Scientist: The target is a phage protein with this sequence: MSDKQINYEAIGRCKVLLDKIKVQHLERSKAINELRAVIYSLHQKGNINHVPPEVVVFDTESLTFLVDKIGRTDSDLMRAVSEYNNWCHEAGEKPVKLIEVE

The starting design is an 83-residue minibinder: SEFVFRMVFFTPEDQRRARRLVEQALRVFREAAASGELTPELIDDLVELLQTELFAYDDNQPPPSPAARARAREIAAKYGIEL

Predicted starting complex, target first:
């Protein structure tokens, strides 16, 4: 069975990519929570009723940055899954599936 | 398989819509603040709109209900925001 030789490169790549997938999935949740906190801070600052609302130095970049961060994380996650699945057979590993939640 | 990840995808199209939504909401907020028309109603409306539209992609909660989506459309129309 000559094709059963251990491919250490494939094993190493799959381990790194699987860790990346797990980390990116967690980072997505963190970015969503950061966005939630920024939106809630808008609510808090706007409800001061005894002082005129301060000009909120509400950098549009911080909200758009977080939206972009979530998008990059999802794009990186999809790329990492595709790359893992290109190597998983040679590493003797099962593929990773991304399933859309309904 | 133990390697199944379930998520609500945030597609490039969704990202562009979300960015445009955020930019519009912040413009409405800043214009109201500058004109002295920053009211609790406006703030609550914009927060509700942003929460509904941006957290549709949060895997840790159910998708927005039809009623929540209808309310978000009402809010968007009220302030001239394109969804």
């Amino acid at each position: 069975m000559s094709d059963k030789q251990i491919n250490y490169e494939a094993i190493g790549r799959c381990k790194v990519l699987l860790d990346k997938i797990k980390v990116q999935h967690l980072e997505r949740s963190k970015a969503i929570n950061e966005l939630r906190a920024v939106i809630y801070s808008l609510h808090q600052k706007g409800n001061i009723n005894h002082v005129p609302p301060e000009v909120v130095v509400f950098d549009t970049e911080s909200l758009t940055f977080l939206v972009d961060k979530i998008g990059r994380t999802d794009s990186d996650l999809m790329r990492a899954v595709s790359e893992y699945n290109n190597w998983c057979h040679e590493a003797g590993e099962k593929p990773v599936k991304l399933i859309e939640v309904e | 398989s133990e390697f199944v990840f379930r998520m609500v995808f945030f597609t490039p199209e969704d990202q562009r819509r979300a960015r445009r939504l955020v930019e519009q909401a912040l413009r409405v907020f800043r214009e109201a603040a500058a004109s002295g028309e920053l009211t609790p109603e406006l703030i609550d409306d914009l927060v509700e709109l942003l929460q509904t539209e941006l957290f549709a992609y949060d895997d840790n909660q159910p998708p927005p209900s039809p009623a929540a989506r209808a309310r978000a459309r009402e809010i968007a129309a009220k302030y001239g925001i394109e969804l």

Where does it sit?

Colleague: Its first strand pairs with target K97, I99 and V101, while two helices and nearby loops cover the target's helices, including I39, L63 and V67. All structures and binding outcomes here are computed predictions, not experimental measurements.

Scientist: The first round changes F to Y at position 29. Stronger binder, weaker binder, or no change?

Colleague: No change is predicted. In the binder's first helix, phenylalanine rests against target L42 and V56. The more polar tyrosine keeps only V56, at no apparent cost. The starting design remains the current lead.

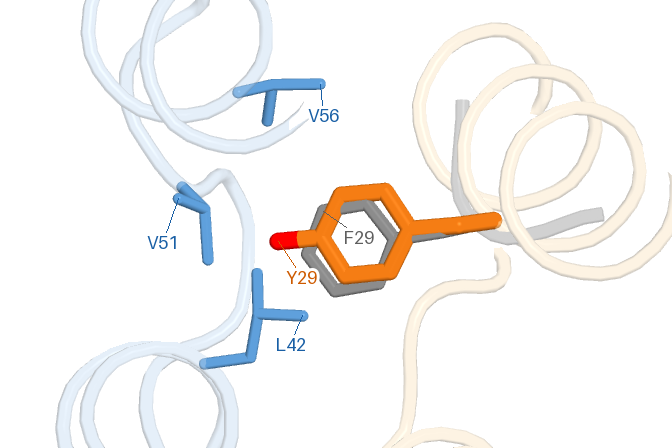
F to Y at position 29, with the old side chain gray, the new one orange, and target L42, V51 and V56 blue. Dashes in these pictures mark polar contacts in a single prediction; the text counts only contacts that most of the models share.

Scientist: Is binding better after D to W at position 58, or not?

Colleague: Not better; it's modelled as about the same. This loop aspartate touches target I32 and forms a salt bridge with R36. Tryptophan loses the bridge but covers I32 and L35, perhaps an even trade.

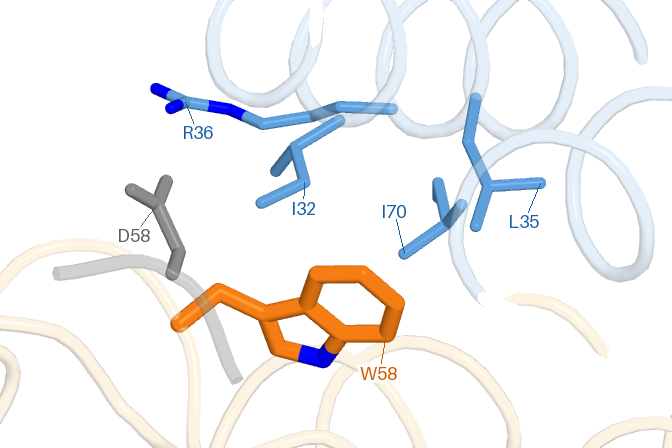
D to W at position 58, with target I32, L35 and R36.

Scientist: Would F to L at position 3 make a stronger or a weaker candidate?

Colleague: Neither; the predictions look equivalent. Both strand residues touch target L18 and V96 and pair with the K97 backbone, so a smaller hydrophobic side chain seems sufficient.

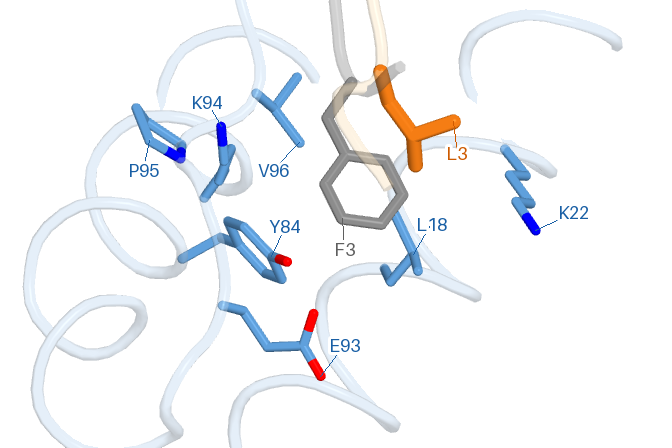
F to L at position 3, with target L18 and V96.

Scientist: Is F to V at position 5 neutral for binding?

Colleague: Yes, it's predicted to be neutral. Valine loses the ring's contacts with target I21 and V96, but keeps H25, L98 and the backbone hydrogen bonds to K97 and I99. Binder F3 picks up target I21 and K22, which may compensate.

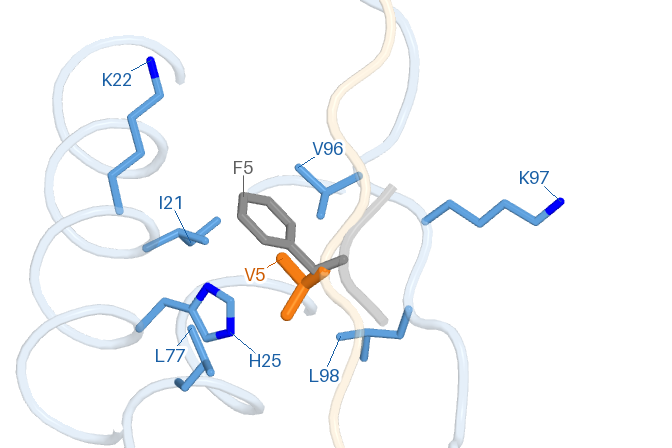
F to V at position 5, with target I21, H25, V96 and L98.

Scientist: Should V to A at position 22 bind worse than the current lead?

Colleague: No, about the same is expected. Alanine still reaches target L63 from the first helix, so valine's extra two methyl groups seem to add little.

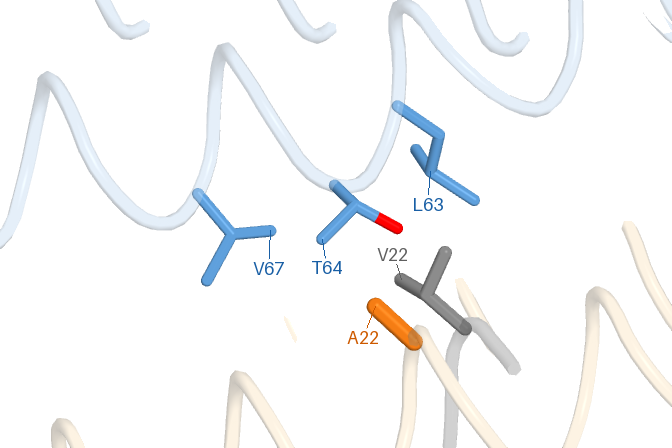
V to A at position 22, with target L63, T64 and V67.

Scientist: How would you sort F to V at position 3: stronger, weaker, or no change?

Colleague: No change in predicted binding. Valine lets go of target L18 but retains V96 and the backbone bond to K97. Strand pairing may matter more here than side-chain size.

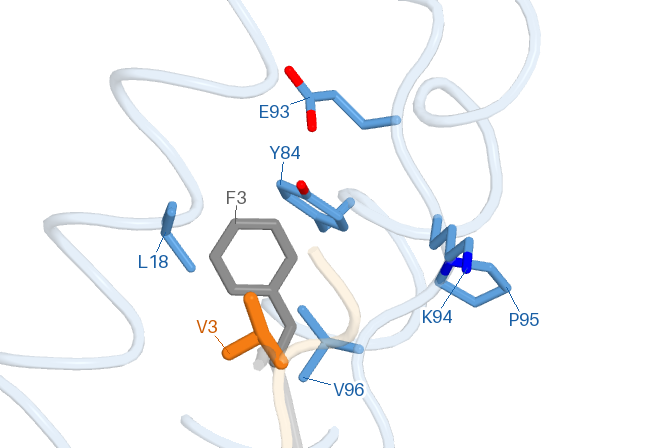
F to V at position 3, with target L18 and V96.

Scientist: Does V to K at position 8 improve binding, or not?

Colleague: It's predicted to be better, yes, and becomes the current lead. In the loop after the strand, either residue touches target V101 and hydrogen-bonds through its backbone to R28. Two helix contacts are lost elsewhere, so the contacts don't explain the gain.

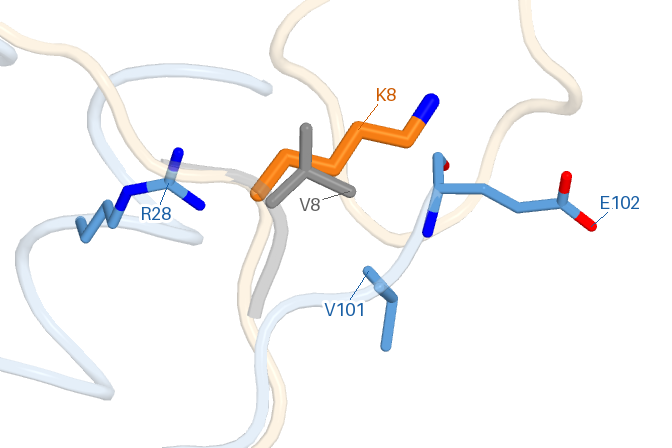
V to K at position 8, with target R28, V101 and E102.

Scientist: Take S to D at position 1, V to R at position 4 and F to V at position 5 together. A stronger or a weaker candidate?

Colleague: Neither, by the prediction. Aspartate stays against target K94 but loses serine's hydrogen bond to the P95 backbone. Arginine touches target I99 as valine does, plausibly through its hydrocarbon stem. Binder V5 again gives up target I21 and V96, while the strand stays paired.

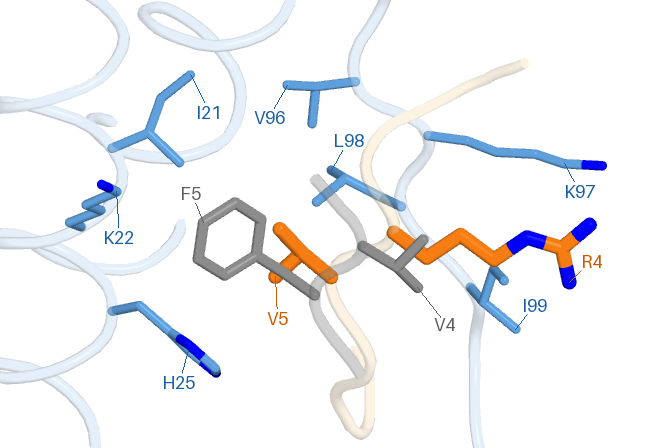
F to V at position 5 and V to R at position 4, with target H25, L98 and I99.

Scientist: Is S to V at position 1 a neutral change?

Colleague: Yes, neutral as modelled. The binder's tip loses its hydrogen bond to target P95 and only grazes E93 and K94. A new salt bridge from binder E2 to target K97 may offset that.

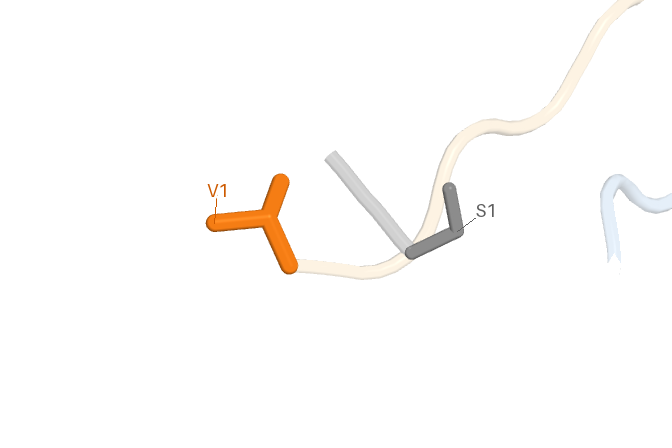
S to V at position 1, with the old binder laid onto the new pose and no target residue near enough to draw.

Scientist: Should M to E at position 7, F to R at position 10 and R to P at position 30 bind worse than the current lead?

Colleague: Yes, the prediction is far worse. In the current lead, M7 touches target R28, L77 and L98, F10 covers target V67, I70, G71 and D74, and R30 forms a salt bridge with target E61. The variant can't be placed reliably, so its contacts are unknown. Charges on hydrophobic patches could hurt, as could proline in a helix, but the effects aren't separable.

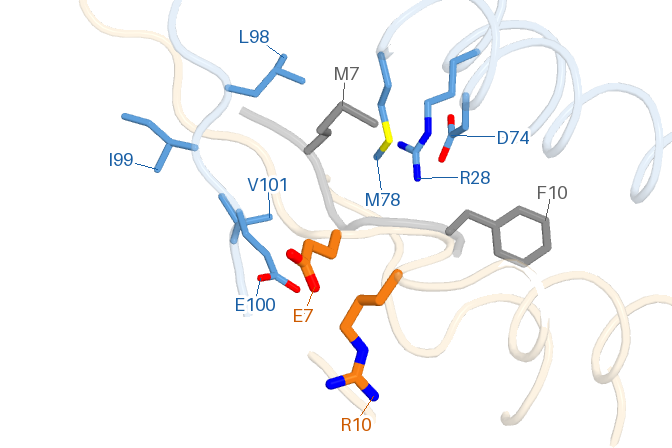
M to E at position 7 and F to R at position 10, laid onto the earlier design's pose, with target R28, D74 and L98.

Scientist: Where does F to L at position 55 fall: stronger, weaker, or no change?

Colleague: Stronger in the prediction, so it joins K8 in the current lead. Both side chains meet target L35, R36 and I39 from the second helix. Binder L50 and L54 now reach target I39 too, suggesting that the smaller leucine lets this helix settle more snugly.

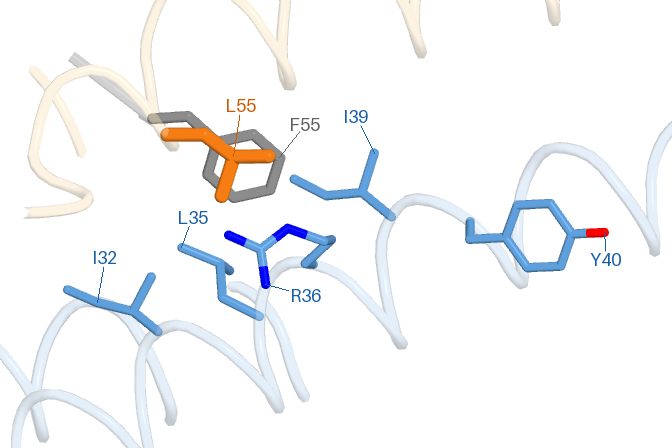
F to L at position 55, with target L35, R36 and I39.

Scientist: Is binding better after M to L at position 7?

Colleague: Not better; computed binding is about unchanged. Leucine lacks methionine's reach to target D74 and L77, but keeps R28, L98 and the backbone pairing with I99 and V101, which appears to be enough.

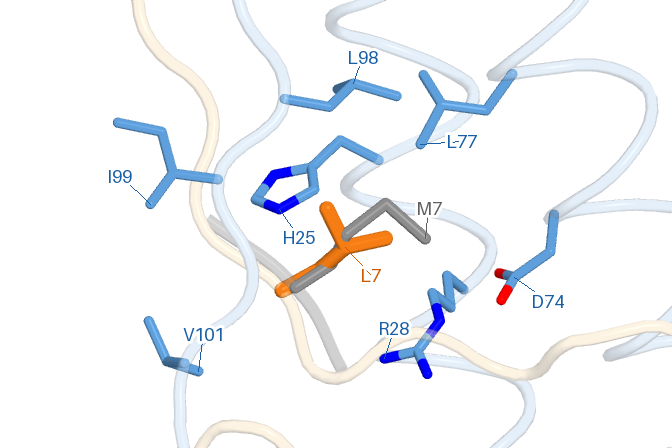
M to L at position 7, with target R28, D74, L77 and L98.

Scientist: Would F to L at position 5, F to V at position 10 and D to F at position 58 give a stronger or a weaker candidate?

Colleague: Neither; it's modelled as equivalent. Binder L5 exchanges target I21 and K22 for L77 and L98. Binder V10 loses target V67, I70 and G71 but keeps its backbone bond to D74. Binder F58 gives up the salt bridge to target R36 and gains L35, V67 and I70, so one ring may be covering the patch the other vacates.

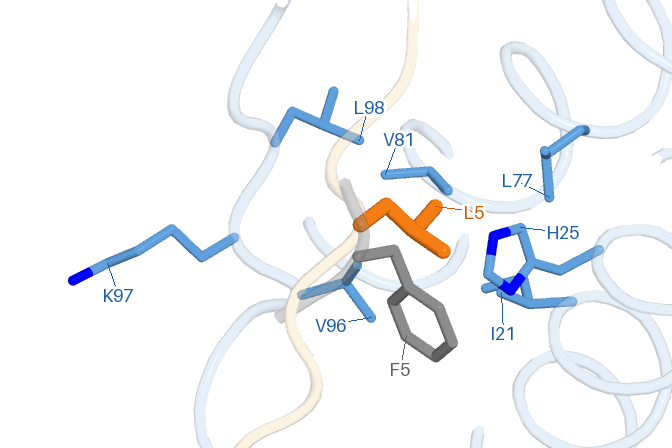
F to L at position 5, with target I21, H25, L77 and L98.

Scientist: Is F to I at position 3 neutral?

Colleague: Yes, it's expected to be. Isoleucine keeps target L18 and the K97 backbone bond, touching V96 in place of K94. That fits the tolerance for leucine and valine here.

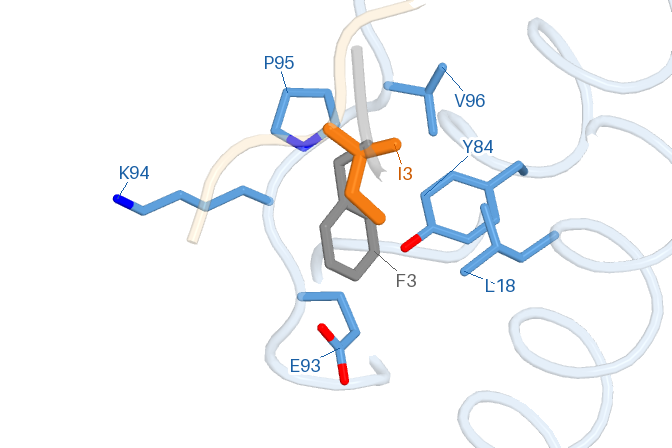
F to I at position 3, with target L18, K94 and V96.

Scientist: For deciding what to keep, should F to E at position 10 bind worse than the current lead?

Colleague: Yes, it's predicted to be worse. The ring's packing against target V67, I70 and G71 disappears, along with the backbone bond to D74. Glutamate also puts a negative charge beside that aspartate, so repulsion probably adds to the loss.

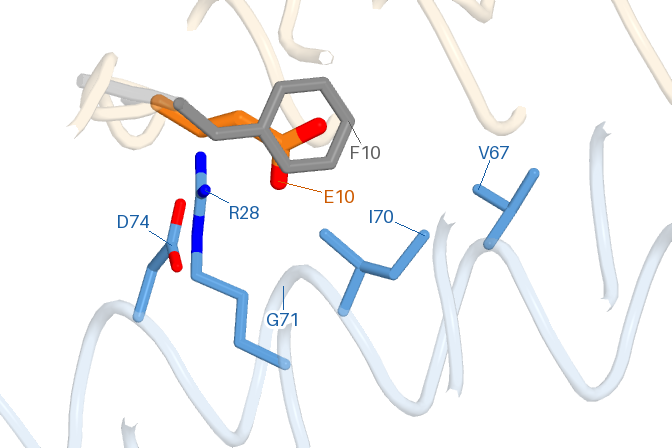
F to E at position 10, with target V67, I70, G71 and D74.

Scientist: Now sort F to E at position 10 combined with R to M at position 30 and L to F at position 54. Stronger, weaker, or no change?

Colleague: Much weaker, as computed. Binder E10 again leaves the hydrophobic patch and lies near acidic target D74 and E100. Binder M30 loses target V57 and only brushes T60, while binder F54 keeps target L35 and V67 but loses I39. The drop exceeds that for glutamate alone, suggesting that one or both companions contribute.

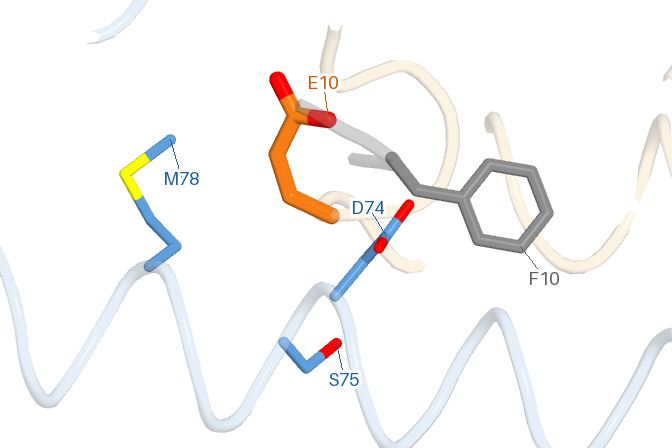
F to E at position 10, with the old binder laid onto the new pose, beside target D74, S75 and M78.

Scientist: Is binding better after F to L at position 3, M to Y at position 7 and V to N at position 22, or not?

Colleague: It's predicted to be far worse. Binder L3 keeps target L18 and its strand pairing. Binder Y7 stays paired too, but trades target R28, D74 and L77 for M78. Binder N22 only skims target L63 and T64, where valine packs. Since the leucine is neutral alone in an earlier round, the bulky tyrosine and polar asparagine are likelier causes, though neither is isolated.

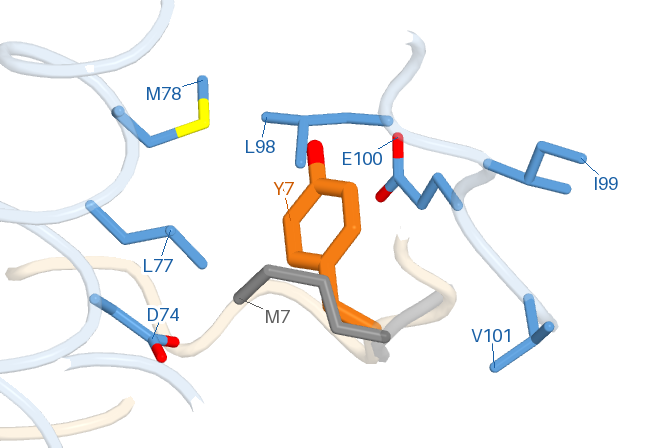
M to Y at position 7, with target D74, L77, M78 and L98.

Scientist: Would M to N at position 7 be a stronger or a weaker candidate?

Colleague: Neither; predicted binding seems equivalent. Asparagine loses packing against target D74, L77 and L98, but hydrogen-bonds to R28 and preserves the strand pairing. A polar side chain may be acceptable here when it finds a partner.

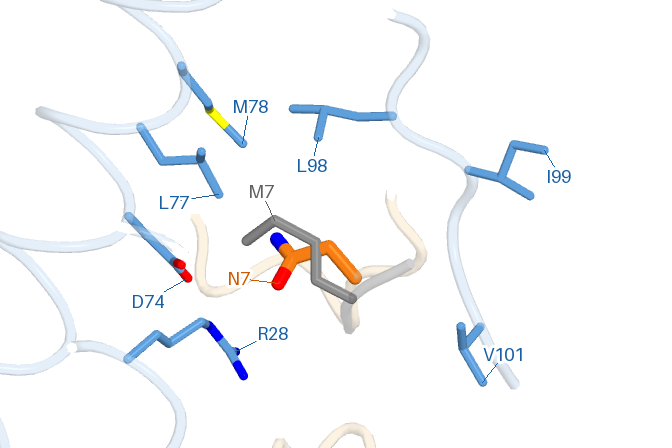
M to N at position 7, with target R28, L77 and L98.

Scientist: Are F to L at position 5, F to P at position 9 and R to N at position 30 neutral together?

Colleague: No, they're predicted to be beneficial, and all are carried forward. Binder L5 trades target I21 and K22 for L77. Binder P9 touches target M78 and E100 just as phenylalanine does, and binder N30 loses target V57 without finding a lasting partner. Proline might stiffen the loop in a useful shape, but the contacts don't single out a cause.

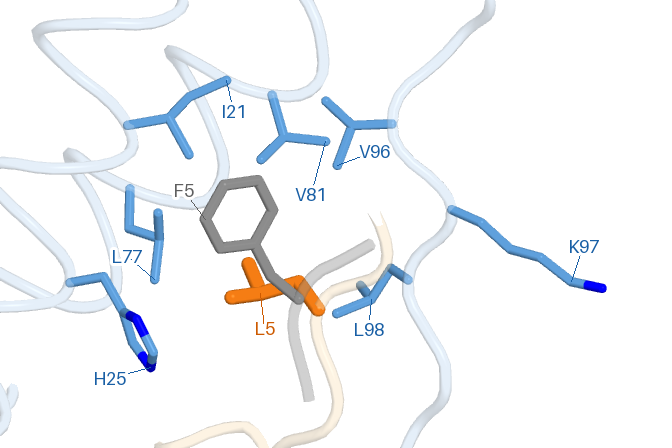
F to L at position 5, with target I21, H25, L77 and V96.

Scientist: Which design is best overall?

Colleague: That one, which is predicted to bind far better than the start. It carries L5, K8, P9, N30 and L55: SEFVLRMKPFTPEDQRRARRLVEQALRVFNEAAASGELTPELIDDLVELLQTELLAYDDNQPPPSPAARARAREIAAKYGIEL

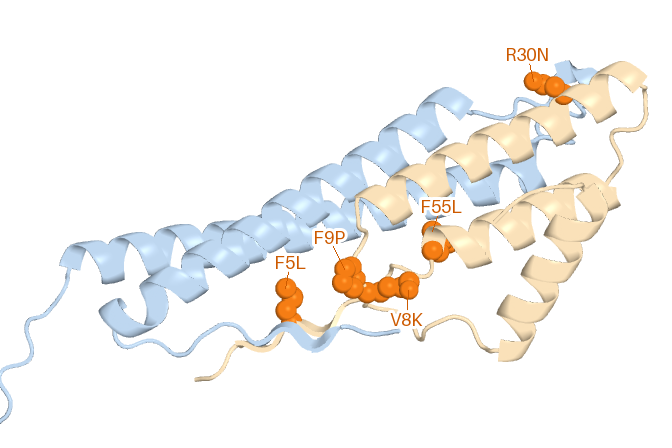
The final complex, with the target pale blue, the binder pale orange, and side chains that differ from the start as orange spheres.

Scientist: So what does this target want from a binder?

Colleague: The predictions favor a strand whose positions 3, 5 and 7 pair with target K97, I99 and V101. Smaller hydrophobic residues serve as well as phenylalanine at 3 and 5, and position 7 accepts methionine, leucine or asparagine. In the following loop, they favor lysine at 8 and hydrophobic cover for target V67 and I70, supplied by binder F10. Proline at 9 is supported only alongside binder L5 and N30.

On the helices, they favor small nonpolar side chains at 22 against target L63, and leucines at 50, 54 and 55 around target I39, with leucine preferred to phenylalanine at 55.

The clearest thing to avoid is glutamate at 10, beside target D74. The predictions also strongly disfavor charges at 7 and 10 combined with proline at 30, and the combination that includes tyrosine at 7 and asparagine at 22, though each change's share is unresolved.